Client: Which residue stands out at this site?

Consultant: A tyrosine on a strand near the target's C-terminal end, where the starting nanobody's CDR1 and CDR2 meet. The target is an LTD domain-containing protein from a gastropod. All the structures and binding outcomes we discuss are computed, not measured.

Client: My target sequence is: MMRGEVSAKTTYQRTANGPVSISEANPEGKFILLENNATGGVRKDMNLDGWKLRRVCDNNTKRPYEYIFRNYILKPNKSVKIFARSLASQAGPNDLVYRDADTWGTGAEVATTLLNEKGEEKASHIQKTNYSQ

My starting nanobody, numbered sequentially rather than by an antibody scheme, is: QVQLVESGGGLVQAGGSLRLSCAASGSIYAILIMGWYRQAPGKERELVAAIFFGADKTYYADSVKGRFTISRDNAKNTVYLQMNSLKPEDTAVYYCAALYNPSNRHYWGQGTQVTVSS

Here is the predicted structure of the unmutated complex.
């Protein structure tokens, strides 16, 4: 039995320029999920060698989290999770581990982006939070 | 996953002040809102004050505006309620609460008693 309430609504906005998307960026900072959404008549291996995940969180940090893929091909219609270091034990044989930190970070406003080897943005996942009273 | 521990309650004369603390531990980085509720015997638990992480924004119930101040120590993962000009009607158990991301999970502390004598 309560009077008055506060709430939060988290929304996600995603973009992609190409077949690879960020389908999930876990809000607790546990993992980032990429998918190769090969559609139509073209099924393309996506060589992510030299590509970068960059994640900027407004909560409790000003330093971006960055992961660089090495010798990794994401096959058509396949996905990969990149787990934070503290969750490495949950990574399956086809998953990757971000070894630079125990978390991917958290926040009320969080931007996760995928950059190709030339630094061009190929996908984004933007978390925003709207508060109500 | 998230544990909230309140402290700072006690007995105080009307017109006096108290400062409540709520220390958060566990999976604290996913917390979006922290706040204080209170419940007097036979009454509904009511929202008193809240702080909205990332929005740099606070809320106060009308009954406490100008007398209570909620604040956060970002380094210590602790939220405070400074209670000034206390009145007997402020007597209640005060509960710390946190709203956790993803959005529907609330965590509660065990409560701390505040008693304001006339």
């Amino acid at each position: 039995m309560m009077r008055g309430e506060v709430s939060a609504k988290t929304t996600y906005q995603r973009t992609a320029n190409g077949p690879v998307s960020i389908s999930e960026a876990n809000p607790e900072g546990k993992f980032i999920l990429l998918e190769n959404n090969a559609t139509g008549g073209v099924r393309k291996d996506m060589n992510l060698d030299g590509w970068k995940l960059r994640r900027v969180c407004d909560n409790n940090t000003k330093r971006p989290y960055e992961y660089i893929f090495r010798n990794y091909i994401l096959k058509p219609n396949k996905s990969v999770k990149i787990f934070a270091r503290s969750l490495a034990s949950q990574a399956g044989p086809n998953d990757l581990v971000y070894r630079d930190a125990d978390t991917w970070g958290t926040g009320a406003e969080v931007a996760t982006t995928l950059l190709n080897e030339k630094g061009e943005e190929k996908a984004s996942h933007i978390q925003k939070t709207n508060y109500s009273q | 996953q998230v544990q909230l521990v309140e402290s700072g309650g006690g007995l105080v004369q009307a017109g006096g002040s108290l400062r409540l603390s709520c220390a958060a531990s566990g999976s604290i980085y996913a917390i979006l809102i922290m706040g204080w509720y209170r419940q007097a015997p036979g009454k509904e638990r009511e929202l008193v004050a809240a702080i909205f992480f990332g929005a740099d924004k606070t809320y106060y119930a009308d009954s406490v505006k100008g007398r209570f101040t909620i604040s956060r120590d970002n380094a210590k993962n602790t939220v405070y309620l400074q209670m000034n000009s206390l009145k007997p009607e402020d007597t209640a158990v005060y509960y710390c609460a946190a709203l956790y991301n993803p959005s529907n999970r609330h965590y509660w502390g065990q409560g701390t008693q505040v008693t304001v004598s006339s």

What's the verdict on L32N with A50S?

Consultant: Unfavourable, with weaker predicted binding. The binder's L32, in CDR1, packs on target A108, and its backbone hydrogen-bonds to that tyrosine, Y131. Binder A50, in CDR2, only grazes target V6. Both mutations add polarity beside nonpolar groups, which may be costly, but the variant has no reliable pose and neither can be singled out.

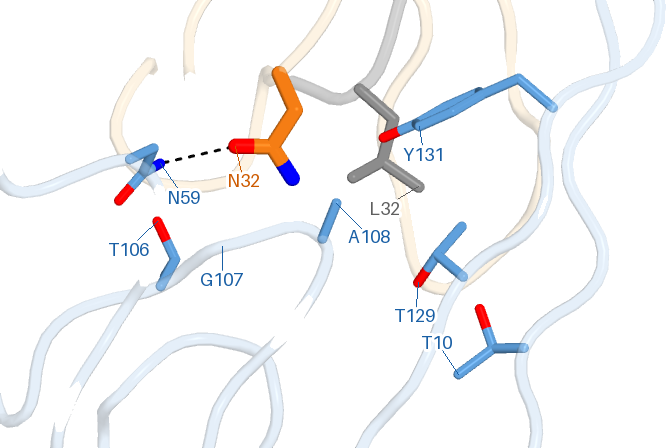
L32N is shown near target A108, T129 and Y131, with the old side chain gray, the new one orange and target residues blue. The close-ups each come from a single predicted structure, whose polar contacts are dashed; the text goes by what most predictions agree on, which may be fewer bonds.

Client: Would the G54D variant bind less well than the working design, which is still the start?

Consultant: Yes, less well by prediction. Binder G54, in CDR2, lies just within reach of target D58, A108 and Y131. Aspartate could crowd that spot or repel D58, though the variant's placement is too uncertain to tell.

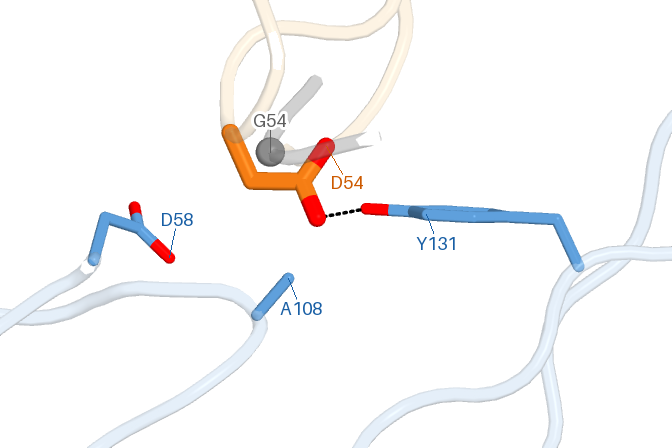
G54D is shown with target D58, A108 and Y131.

Client: Do Y29F and F52L together make the binder stick better?

Consultant: No, modelled binding stays roughly where it was, so the pair isn't kept. Binder Y29, in CDR1, rests on target T106 and makes a backbone hydrogen bond to it, while F52, in CDR2, lies against target V6 and Y131. Both replacements are hydrophobic, but their contacts can't be assigned with confidence.

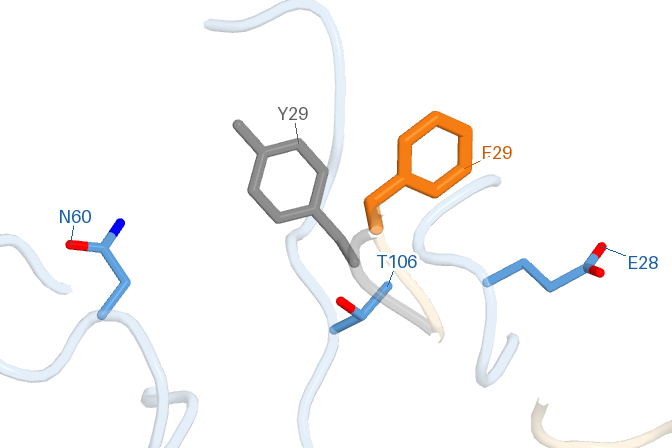
Y29F is shown with target E28, N60 and T106.

Client: If we make F53S, do we lose affinity?

Consultant: No, predicted affinity holds about level. Binder F53, in CDR2, hydrogen-bonds to target Y131 through its backbone, so the ring may be dispensable. With no dependable pose for the serine variant, that remains an inference. We keep F53.

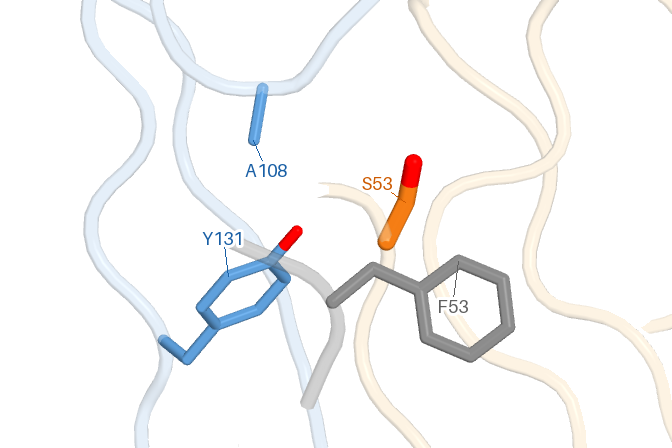
F53S is shown with target A108 and Y131.

Client: True or false: the variant with A30H and F52W binds less tightly than the working design.

Consultant: True, it is predicted to bind less tightly. Binder A30, in CDR1, brushes target E28 and T106, and F52 already sits against V6 and Y131. Either larger side chain might not fit, but no clear pose emerges to separate them.

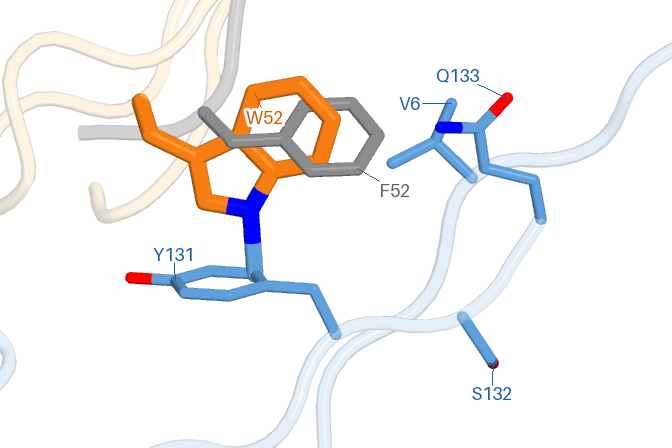
F52W is shown with target V6, Y131 and Q133.

Client: Does Y29F with H106Y strengthen the binder's hold?

Consultant: Yes, greatly, according to the prediction. In CDR3, binder H106 hardly reaches target V6, whereas the longer tyrosine hydrogen-bonds to its backbone. Binder position 29 moves from target T106 to lie against E28. Binder A30 now packs on target T106 and G107, and L32 gains T129. The new hydrogen bond and closer CDR1 fit could both help, though this variant cannot divide the credit. It becomes the working design.

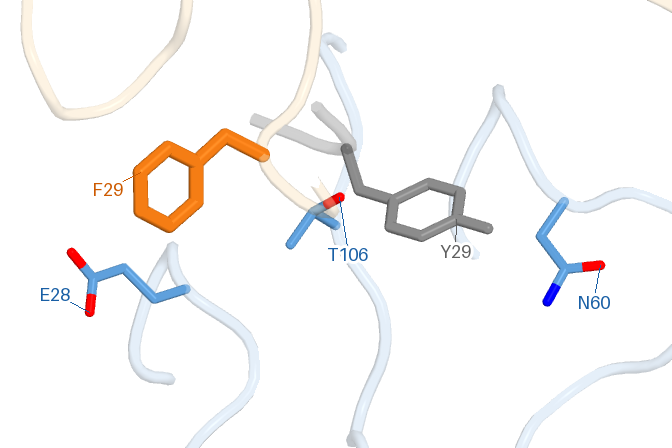
Y29F is shown beside target E28, N60 and T106.

Client: What's the verdict on N101Q?

Consultant: Very unfavourable, with much weaker predicted binding. Binder N101, in CDR3, hydrogen-bonds to target T10. Glutamine keeps that bond, packs on T10 and also bonds to Y12, while binder F29 and Y100 gain hydrogen bonds to target T106 and E28, respectively. Yet A30 loses T106 and G107, and L32 loses T129. The extra methylene may shift the binder, costing packing that the new bonds don't repay.

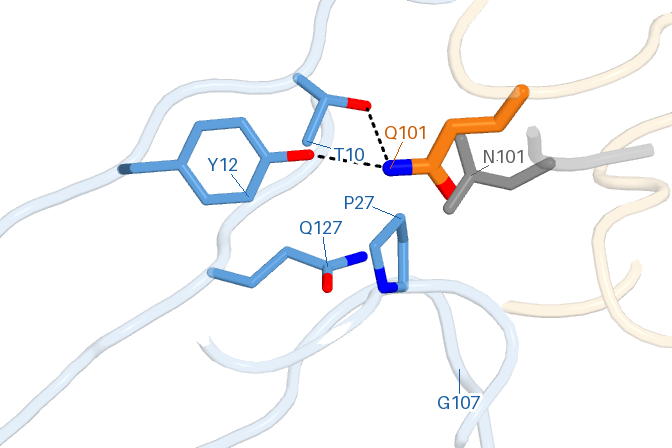
N101Q is shown with target T10, Y12 and P27.

Client: Would a variant with G54H and P102K bind less well than the working design?

Consultant: Yes, far less well in the prediction. Binder G54 skirts target D58, A108, E109 and Y131, and P102, in CDR3, lightly touches target E28. Histidine may be too bulky, and losing proline may loosen CDR3 despite lysine's attraction to glutamate. The variant can't be placed reliably, so the cause stays open.

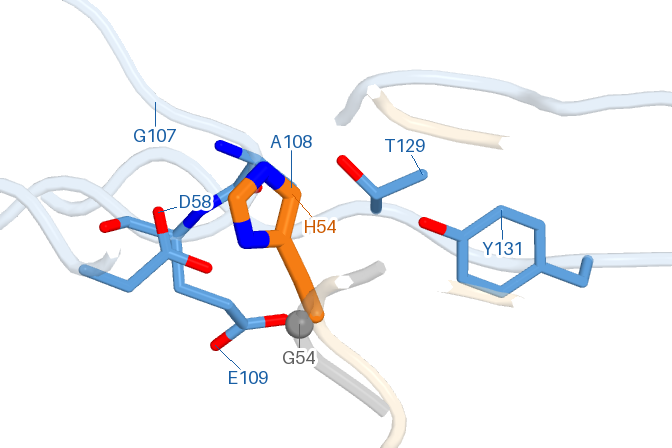
G54H is shown near target D58, A108, E109 and Y131, with the variant laid onto the earlier design's pose.

Client: Does L32I make the binder stick better?

Consultant: No, it makes computed binding worse. Binder L32 now packs on target A8, A108 and T129, with its backbone bonded to Y131. Isoleucine retains only A8. It is just as hydrophobic but branches closer to the backbone, so shape probably matters here.

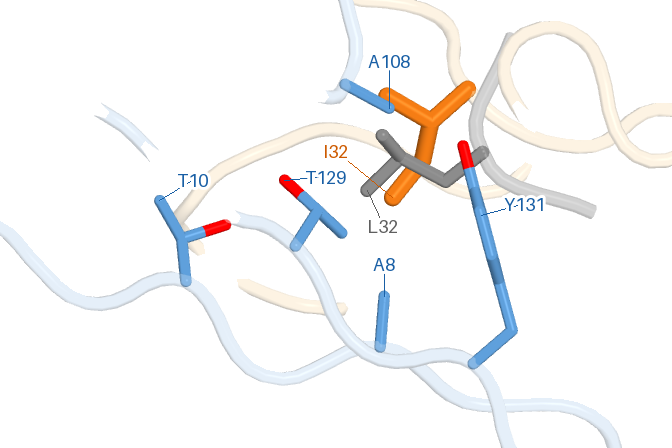
L32I is shown with target A8, A108, T129 and Y131.

Client: If we make I28V, do we lose affinity?

Consultant: No, expected affinity is about the same. Binder I28, in CDR1, has only glancing contact with target E28 and T106, so trimming it probably costs little. Valine gains a backbone hydrogen bond to T106 without evident benefit, and I28 stays.

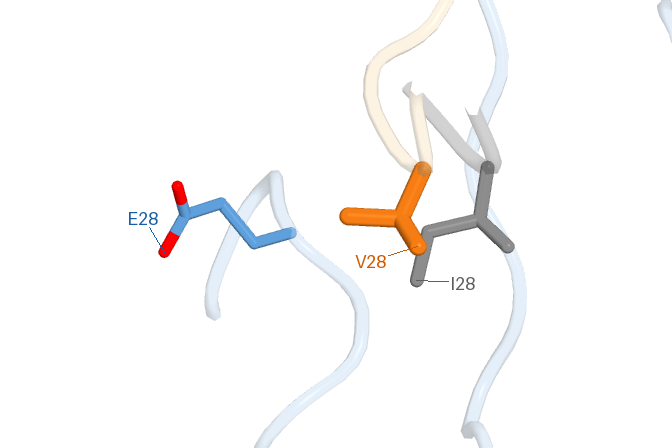
I28V is shown with target E28.

Client: True or false: with F52L alone, the variant binds less tightly than the working design.

Consultant: False; it is predicted to bind more tightly. Leucine gives up phenylalanine's contact with target V6 but stays on Y131. Binder G54 gains a backbone hydrogen bond to Y131, and binder Y106 packs on target E5. The smaller side chain may let CDR2 settle closer. F52L joins the working design. It brought no gain when paired with Y29F in the starting design, so its value seems to depend on context.

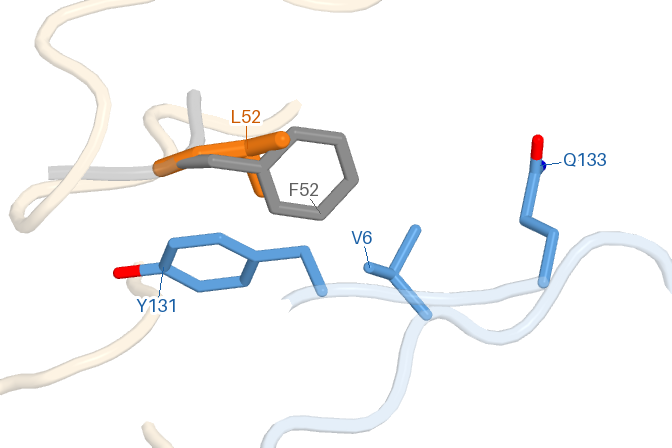
F52L is shown with target V6, Y131 and Q133.

Client: Does going back with F29Y strengthen the hold?

Consultant: No, predicted binding barely moves. Either ring packs on target E28. Tyrosine adds a hydrogen bond to it but drops the backbone bond that F29 makes to target T106 in the working design, and binder P102 picks up target P27. This indifference suggests that H106Y supplied most of the earlier pair's gain. F29 stays.

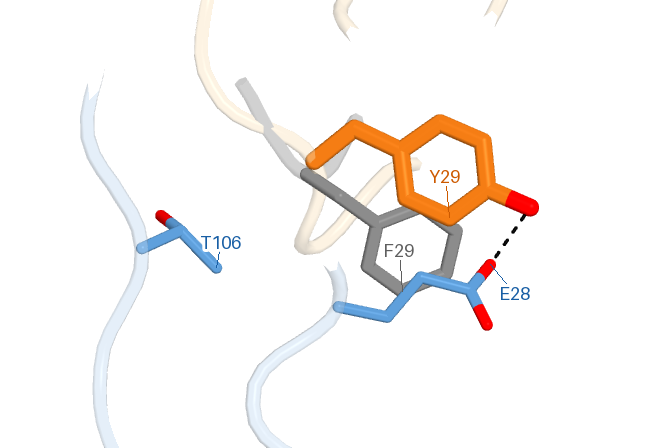
F29Y is shown with target E28 and T106.

Client: What's the verdict on Y59L?

Consultant: Favourable: modelled binding improves. Binder Y59, in CDR2, packs on target Q133 and hydrogen-bonds to it. Leucine loses the bond, keeps the packing and adds V6, a good nonpolar partner. Binder framework residue Y37 also gains a hydrogen bond to V6's backbone. A closer fit around V6 plausibly outweighs the lost bond, and Y59L enters the working design.

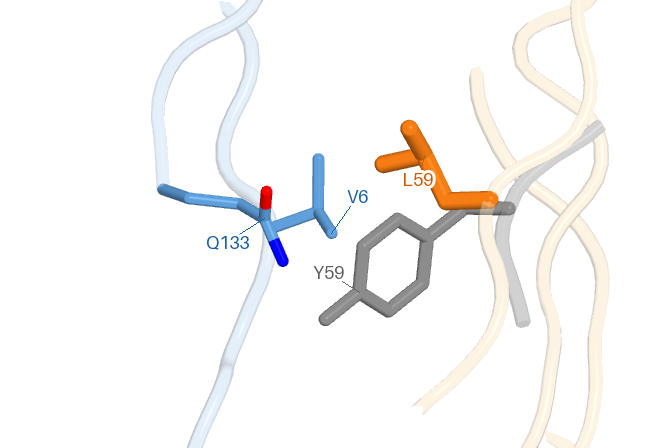
Y59L is shown with target V6 and Q133.

Client: Would the A30P variant bind less well than the working design?

Consultant: Yes, it is expected to bind less well. Alanine and proline both pack on target T106 and G107, so the contacts don't explain it. Proline's constrained backbone might strain the binder's CDR1.

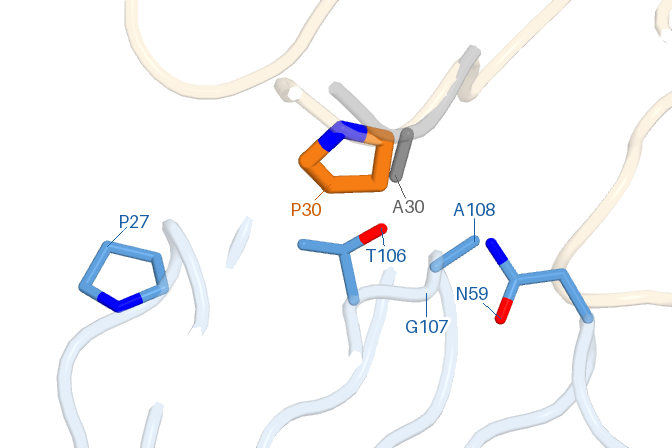
A30P is shown with target T106, G107 and A108.

Client: Does L52I make the binder stick better?

Consultant: No, it makes predicted binding much worse. Isoleucine still packs on target Y131, and binder N104 gains A8. But binder L32 loses both A8 and its backbone bond to Y131, and I33 loses target S7. Branching next to the backbone may disturb the neighbouring CDR1. We keep L52.

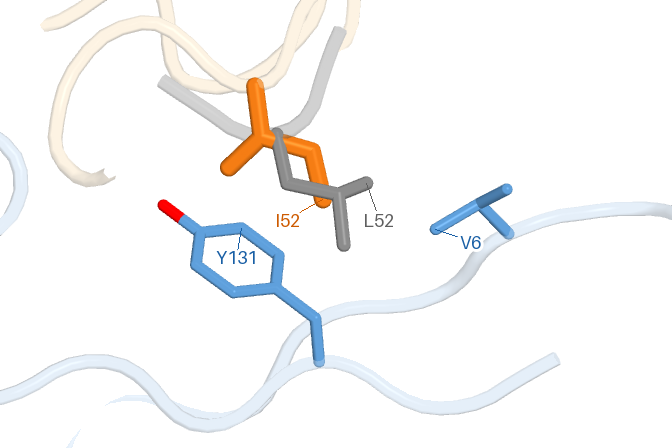
L52I is shown with target V6 and Y131.

Client: Which design comes out best overall?

Consultant: The one carrying Y29F, F52L, Y59L and H106Y. It is predicted to bind far better than the start, with moderate confidence in the modelled interface.

Its sequence is: QVQLVESGGGLVQAGGSLRLSCAASGSIFAILIMGWYRQAPGKERELVAAILFGADKTLYADSVKGRFTISRDNAKNTVYLQMNSLKPEDTAVYYCAALYNPSNRYYWGQGTQVTVSS

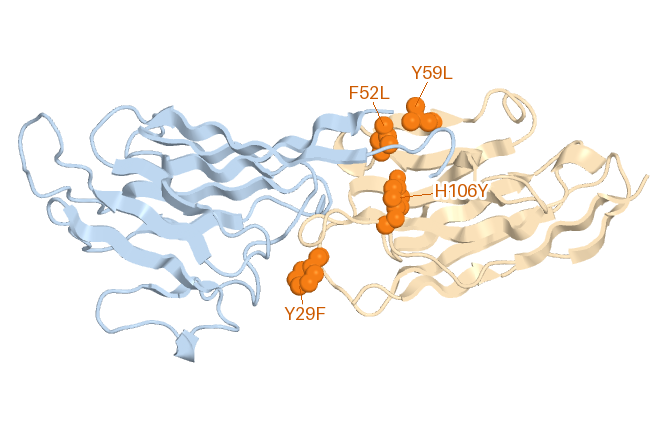
The final complex is shown with the target pale blue, the binder pale orange and the side chains that differ from the start as orange spheres.

Client: So what does this target want from a binder?

Consultant: The predictions favor hydrophobic packing around target Y131, from binder I33, L52 and A55, with backbone hydrogen bonds from L32 and G54. Leucine is the preferred shape at binder positions 32 and 52, and at 59, where it meets target V6 and Q133.

They also favor engaging the target's N-terminal stretch. Binder tyrosines 37 and 106 hydrogen-bond to V6's backbone, and N101 bonds to T10. Framework R45 and L47 pair with the backbone of target R3 and W108 packs on M2, though no variant tests those positions.

Binder position 29 accepts either phenylalanine or tyrosine against target E28, while positions 30 and 54 look best left as alanine and glycine. The predictions disfavor isoleucine at 32 or 52, proline at 30, aspartate at 54 and glutamine at 101, where extra hydrogen bonds come at the expense of CDR1 packing.